# Side-chain edits in a minibinder against an ArsC family reductase

The target is an ArsC family reductase from Alphaproteobacteria.

Target sequence: MIILFGLKNCDRCRKARKWLDHTGTDYQFVDVRDQGIEGDLIDRWIDAVGWEALLNRRGTTWRGLDEEVRQAVDAQSARDLMMAHPALVKRPIWDLGTRIVVGFDDSMKALIGAQEVQA

Starting binder sequence: SLRREMAEQRRLSRQFRAVRRRIRALERAGKRGSAEYRRLKEELALLQHNATKLMYKMIREDRRRNGGRLSPELRRFREEHRRARRAARQ

Structure prediction before any mutation:
Amino acid sequence: MIILFGLKNCDRCRKARKWLDHTGTDYQFVDVRDQGIEGDLIDRWIDAVGWEALLNRRGTTWRGLDEEVRQAVDAQSARDLMMAHPALVKRPIWDLGTRIVVGFDDSMKALIGAQEVQA
Amino acid sequence: SLRREMAEQRRLSRQFRAVRRRIRALERAGKRGSAEYRRLKEELALLQHNATKLMYKMIREDRRRNGGRLSPELRRFREEHRRARRAARQ
């Protein structure tokens, strides 16, 4: 079963859920603002894809950080920032069991579809 | 029941810590390229996946029973779980 992490009010997350519903794919959605992001969870994601791939630098939350904080960001501070501000995490995040993947586009649809067929 | 799910979560947590210790031993031995290392990393990923799935199922069910709030019992359990994992990481 797929675990899909994101924000309820995020368009990309809504599109991913609609697509999963349409394809009849079983999944569990977790809103990370509602639940918070615990250390074991963020560490799993960072271990799988790297903090640089996970950190969302395109939103107002990132732009609202001090310039010094943004320029000095590293593995540890990115982890702390993402736990403190879930909006700094790229979304949706797909936990497929042995793999973590991030985002939603045609490449992701193909990847998820291939996983279901291989079962 | 919540009690049965908490017991299963503890079982998964014990397995997770055991696998992580074996992974760290291989890392110290310079064996990150071994088939055993790859197998254990996959096993760890599946344990994390199952533990995560169960935890959020427990949270959702507990909130449903308690008017949208987590029971004190599940809050304590989550904190205990976090502490156990932090301790094993060191």

All structures and binding outcomes described here are predicted by computation rather than measured.

Trial 1. Glu42→Tyr + Arg82→Thr is applied to the template, the best design so far, which at this point is the starting binder. Binder Glu42 grazes target Thr98, while Arg82, on the binder's helix 3, forms a salt bridge with target Glu38. The predicted effect is strongly negative, and the variant cannot be placed reliably on the target. Losing the charge pair is a plausible cause, though the bulky tyrosine may contribute.

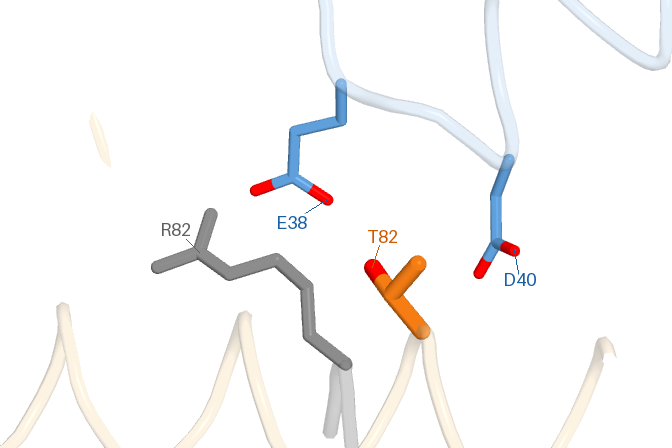
Arg82→Thr near target Glu38 and Asp40, with the old side chain in gray, the new one in orange and target residues in blue. Here and below, any dashes link polar atoms that lie close in one sampled model; the text counts only contacts that most of the models share.

Trial 2. Arg60→Lys + Arg78→Met replaces two arginines at the edge of the interface, the first brushing target Gln28 and the second target Gln35 and Glu38. Predicted affinity is lower. Neither new side chain holds a contact, and binder Arg63 loses its salt bridge with target Asp34. That indirect loss may explain the decline, but it cannot be assigned to either edit.

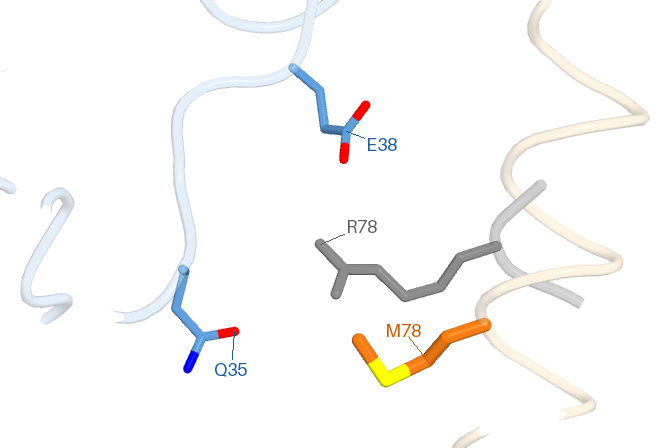
Arg78→Met near target Gln35 and Glu38.

Trial 3. Arg63→Tyr changes the helix 2 residue that pairs with target Asp34. The edit is computed to be highly unfavorable, leaving no dependable binding arrangement. Neutral tyrosine cannot form a salt bridge, and since nothing else is edited, the result suggests that this charge pair helps anchor the binder.

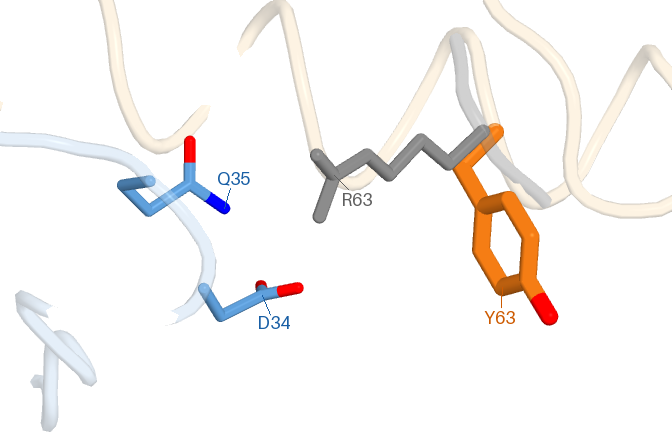
Arg63→Tyr, laid onto the template's pose, near target Asp34 and Gln35.

Trial 4. Arg20→Lys alters a helix 1 residue that has no lasting contact with the target. Predicted affinity is essentially unchanged, and the template stays. The lysine keeps the positive charge and likewise makes no contact. Elsewhere, the salt bridge from binder Lys41 to target Asp47 disappears, which suggests that it contributes little.

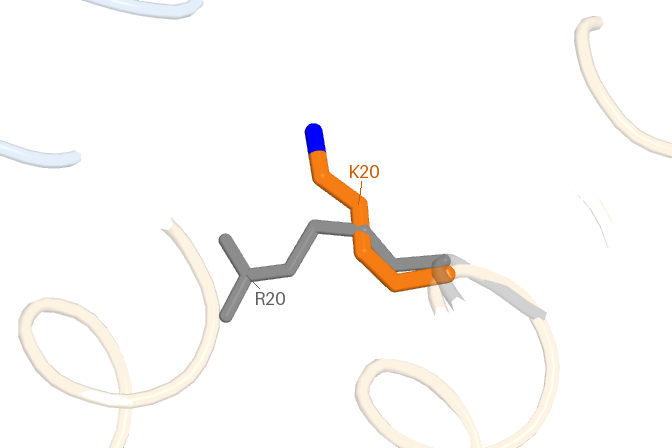
Arg20→Lys, with no target residue close enough to draw.

Trial 5. His49→Ser shortens a helix 2 residue that lies against target Ile3, Asp95 and Gly97 and hydrogen-bonds to Asp95 and the backbone of Met1. The predicted effect is negative. Serine keeps the Asp95 bond and the Gly97 contact but reaches neither Met1 nor Ile3. Binder Lys53 picks up both interactions, while the Lys41 salt bridge again drops out. The histidine ring probably supplies a combination of shape and hydrogen bonding that this rearrangement cannot match.

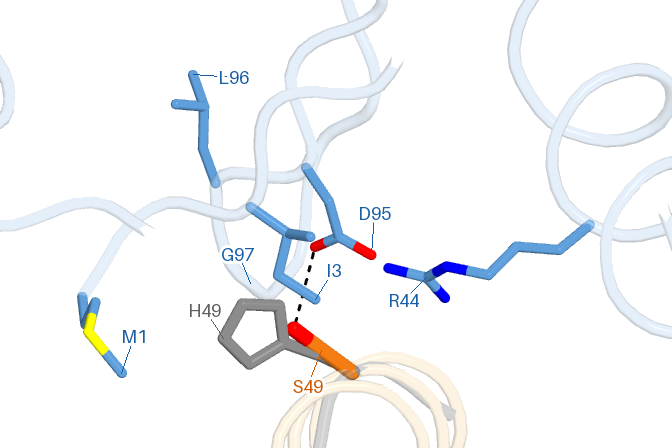
His49→Ser among target Met1, Ile3, Asp95 and Gly97.

Trial 6. Tyr56→Ile + Arg85→Lys replaces a helix 2 ring resting on target Val30 and Gln35, and a helix 3 arginine paired with target Asp40. The combination is computed to be unfavorable. Ile56 touches target Gln28 and Val30 but not Gln35, Lys85 keeps the salt bridge, and binder Gln48 gains a hydrogen bond to the Asp40 backbone. A branched side chain may cover this surface less well than a broad ring.

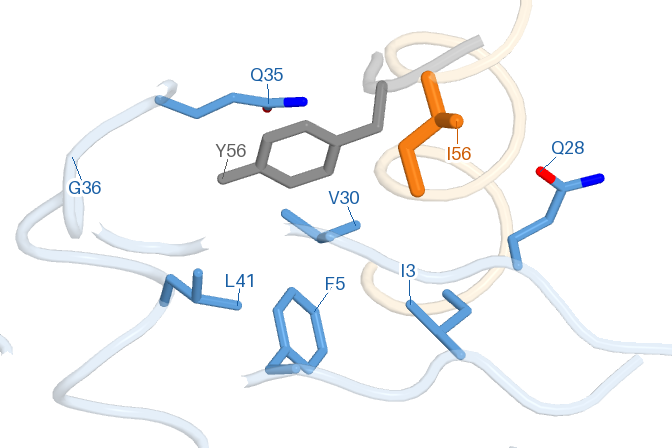
Tyr56→Ile near target Phe5, Gln28, Val30 and Gln35.

Trial 7. Arg85→Lys now comes alone, at the position that leans on target Asp40 and pairs with its charge. The predicted effect is neutral, so the edit is not kept. Lysine preserves both interactions, although binder Lys41 parts from target Asp47 and binder Thr52 from target Phe5. This points to Tyr56→Ile as the likely source of the decline in trial 6.

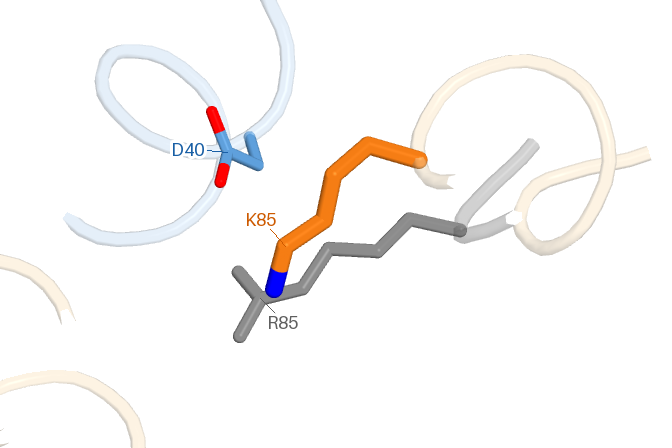
Arg85→Lys beside target Asp40.

Trial 8. Ala45→Ser + Gln48→Glu + His49→Ile alters a cluster on helix 2. Ala45 has a backbone hydrogen bond with target Arg44 and touches Thr98, Gln48 lies against the same arginine, and His49 links target Met1 and Asp95. Predicted affinity is far lower, and no trustworthy complex emerges. Isoleucine cannot make the histidine's side-chain hydrogen bonds, a likely cost, though the other edits could also disturb the fit.

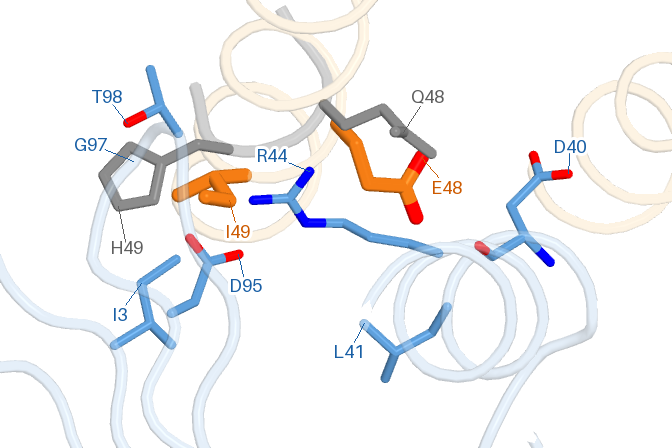
His49→Ile + Gln48→Glu, laid onto the template's pose, near target Ile3, Arg44, Asp95 and Gly97.

Trial 9. Arg85→Ala cuts the partner of target Asp40 down to a methyl group. The predicted effect is positive, and this variant becomes the template. Ala85 has no persistent contact, but binder His81, one helical turn away, now hydrogen-bonds to Asp40. Removing the long side chain, which lysine does not do, may give the histidine access. Exposed salt bridges often yield little net benefit because water already stabilizes both charges.

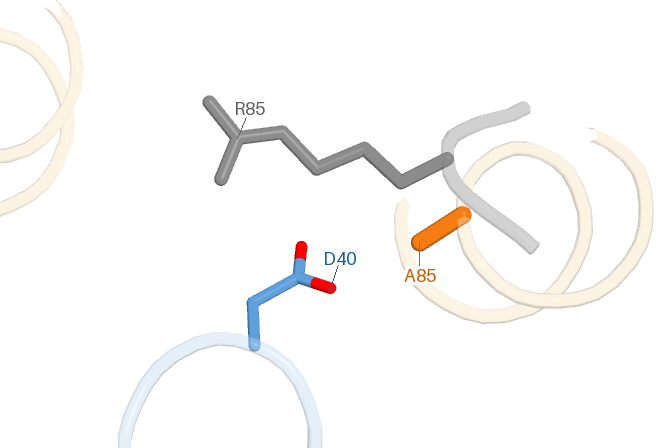
Arg85→Ala beside target Asp40.

Trial 10. Arg20→Lys is applied to the new template, where Arg20 still does not engage the target. Predicted affinity stays about level, and the edit is set aside. Lysine gains no contact either, as expected for a conservative exchange outside the interface.

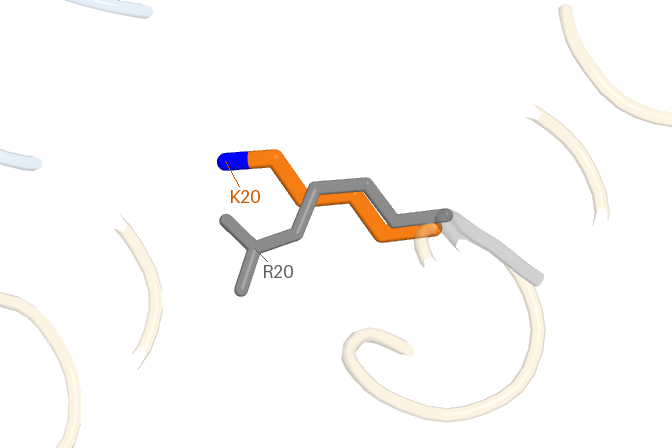
Arg20→Lys, with no target residue within drawing range.

Trial 11. His49→Asn + Thr52→Gly + Arg78→Lys changes the histidine between target Met1 and Asp95, a threonine against target Ile3 and Phe5, and an arginine that in this template pairs with target Glu38. The set is computed to be very unfavorable, and the binder's placement becomes uncertain. Asparagine offers less packing surface than histidine, and glycine both removes a side chain and tends to destabilize helices, so several costs may add up.

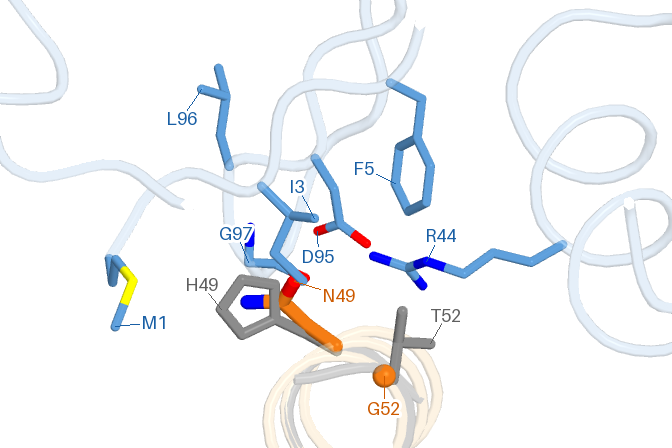
His49→Asn + Thr52→Gly, laid onto the template's pose, near target Met1, Ile3, Phe5 and Asp95.

Trial 12. Lys57→Met removes the charge from a helix 2 residue that only skims target Gln28. The edit is computed to be neutral and is not carried forward. Methionine skims Gln28 in the same way, and binder Ala85 settles against target Asp40. Position 57 seems too peripheral for its charge to matter much.

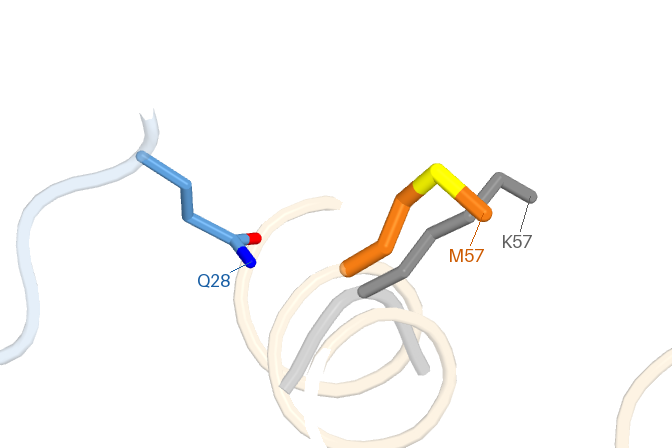
Lys57→Met beside target Gln28.

Trial 13. Lys53→Arg + Ile59→Tyr + Arg63→Met affects three helix 2 residues, which respectively rest on target Met1, graze Gln35 and pair with Asp34. The predicted effect is sharply negative, with no reliable docking. Methionine cannot replace the charge at position 63, which echoes trial 3, although the two enlarged side chains may also interfere.

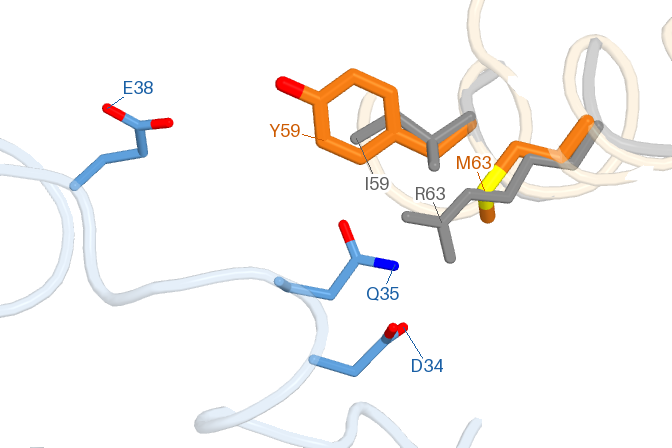
Arg63→Met + Ile59→Tyr, laid onto the template's pose, near target Asp34, Gln35 and Glu38.

Trial 14. Arg20→Lys + Ile23→Val + Arg60→Phe changes two helix 1 residues outside the interface and a helix 2 arginine that now hydrogen-bonds to target Gln28. Predicted affinity is higher, and all three edits enter the template. Phe60 lies against Gln28, and binder Ala85 meets target Asp40. Packing by the flat ring is the most plausible reason, since Arg20→Lys alone is neutral, but a contribution from Ile23→Val cannot be excluded.

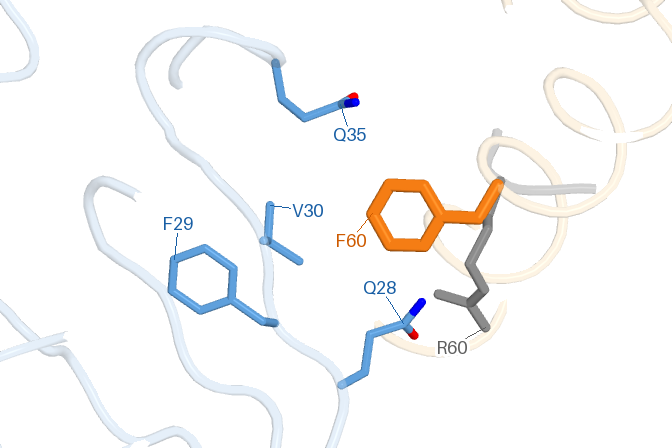
Arg60→Phe near target Gln28, Phe29, Val30 and Gln35.

Trial 15. Phe60→Ser + Arg63→Ala + Arg78→Gln replaces the ring on target Gln28 and the arginines paired with target Asp34 and Glu38. Predicted affinity is much lower, and the complex is too uncertain for contacts to be read. Giving up a packing surface and two charge pairs at once probably leaves this region poorly held, though each edit's share is unknown.

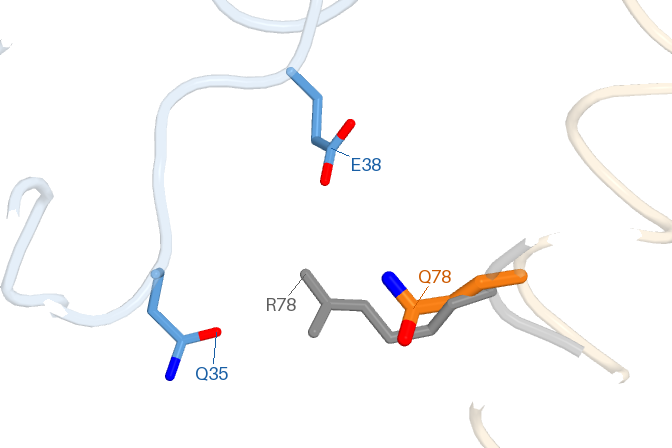
Arg78→Gln, laid onto the template's pose, near target Gln35 and Glu38.

Trial 16. His49→Arg + Ala85→Ser changes the histidine nested among target Met1, Ile3, Asp95 and Gly97, and the alanine against target Asp40. The pair is computed to be strongly unfavorable. The binder shifts, and Arg49 instead makes a backbone hydrogen bond with target Gln35. Binder Ala45 loses target Arg44 and Thr98, and binder Leu46 loses target Gly97. Arginine may be too long for the histidine's site despite the acid there, although the serine's part is not isolated.

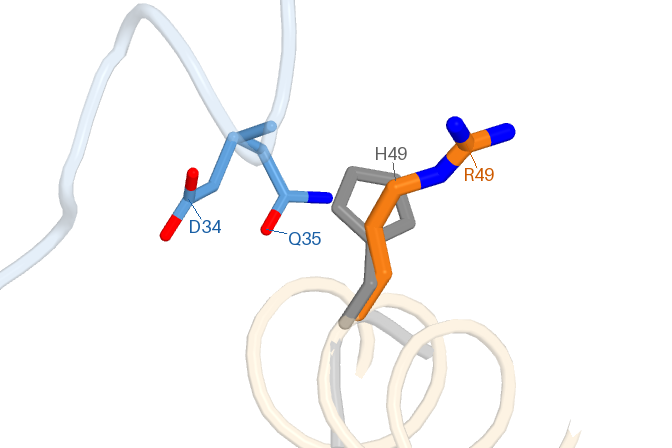
His49→Arg, with the old binder laid onto the new pose, near target Asp34 and Gln35.

Trial 17. Phe60→Asp puts a short acid in place of the ring that covers target Gln28. The predicted effect is negative. Aspartate hardly reaches Gln28, and a new backbone hydrogen bond between that residue and binder Tyr56 does not make up the difference. Lost packing is a likely cause, and a negative charge may also suit this acid-rich target surface poorly.

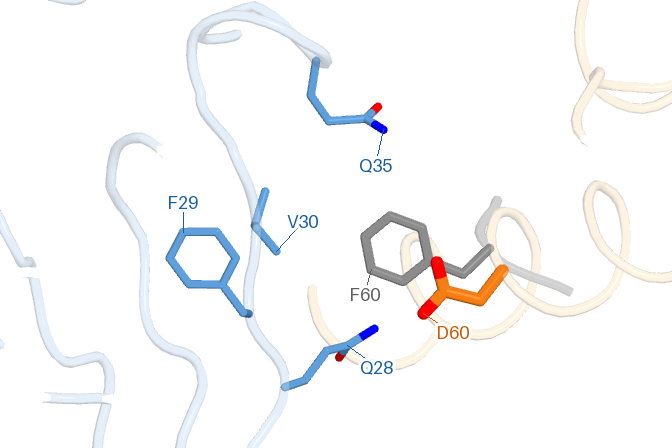
Phe60→Asp near target Gln28, Phe29, Val30 and Gln35.

Trial 18. Phe16→Ala + Lys53→Ala trims a helix 1 ring with no stable target contact and a helix 2 lysine lying on target Met1. The pair is computed to be favorable, and both edits join the template. Ala53 sits against target Ile3, and binder Arg24 gains a salt bridge with target Asp47. A methyl group may fit the nonpolar Ile3 better than a charged chain, while removing Phe16 may let helix 1 adjust. Either edit could be responsible.

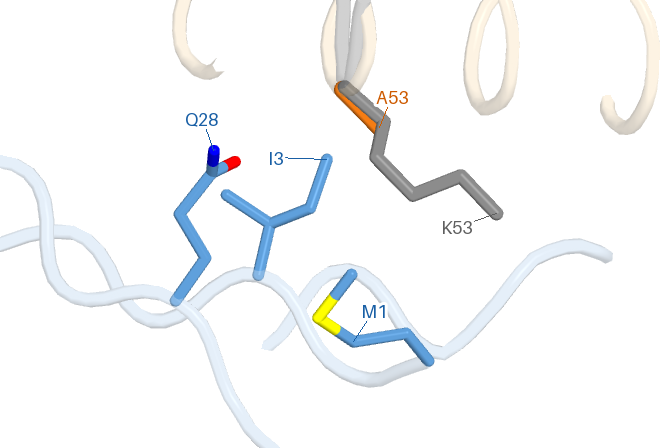
Lys53→Ala near target Met1, Ile3 and Gln28.

Trial 19. Glu42→His alters the helix 2 residue that lightly touches target Thr98. Predicted affinity is about the same, and the template is retained. Histidine rests more fully on Thr98, but binder Glu27 comes close to the like-charged target Asp47. The two effects may cancel, or both may be small.

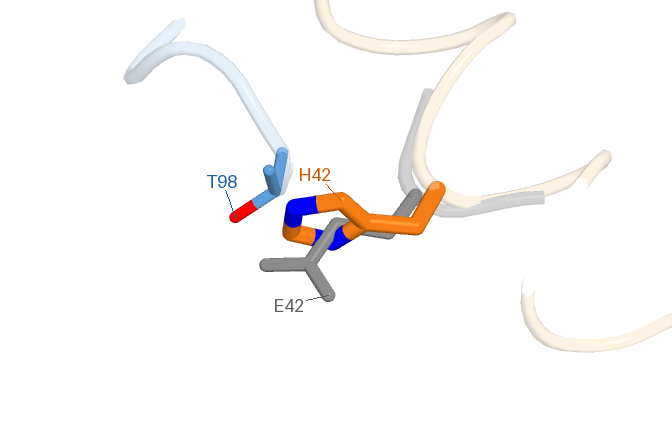
Glu42→His beside target Thr98.

The best design overall comes from trial 18 and carries Phe16→Ala + Arg20→Lys + Ile23→Val + Lys53→Ala + Arg60→Phe + Arg85→Ala. Its predicted affinity is far higher than the starting binder's, and its interface is modelled with confidence.

Final binder sequence: SLRREMAEQRRLSRQARAVKRRVRALERAGKRGSAEYRRLKEELALLQHNATALMYKMIFEDRRRNGGRLSPELRRFREEHRRAARAARQ

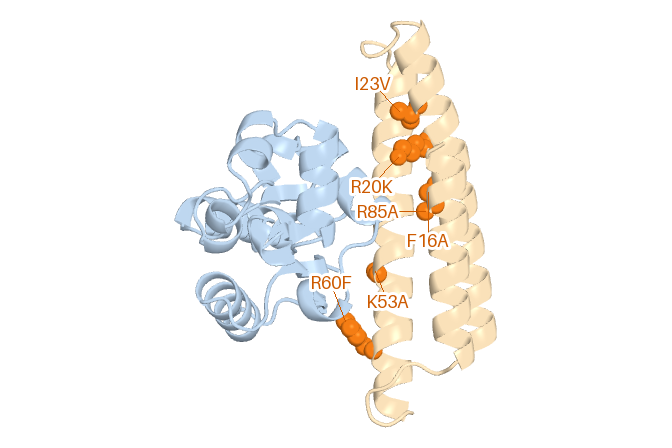
The whole final complex, with the target in pale blue, the binder in pale orange and side chains that differ from the start as orange spheres.

The predictions favor a binder whose helix 2 carries most of the interface. Single edits give the clearest support to His49, which hydrogen-bonds to target Met1 and Asp95, and to Arg63, whose positive charge meets target Asp34. Between them, aromatic rings at binder positions 56 and 60 suit the target surface around Gln28, Val30 and Gln35. The final model also places the binder's compact Thr52 and Ala53 against target Ile3, and its Ala45, Leu46 and Gln48 along target Arg44, Gly97 and Thr98, though none of these is tested alone.

On helix 3, the predictions favor alanine over a long basic residue at position 85, apparently leaving target Asp40 to binder His81. Binder Arg78 and Arg82 both pair with target Glu38 and seem worth keeping, although that evidence comes only from combined edits. The single edits at binder positions 20, 42 and 57 make little predicted difference.

The changes to avoid, according to these predictions, are replacing His49, removing the charge at position 63, and exchanging the rings at positions 56 and 60 for smaller side chains. Each salt bridge needs judging separately, since the one from binder Arg63 appears important while those from Lys41 and Arg85 appear dispensable.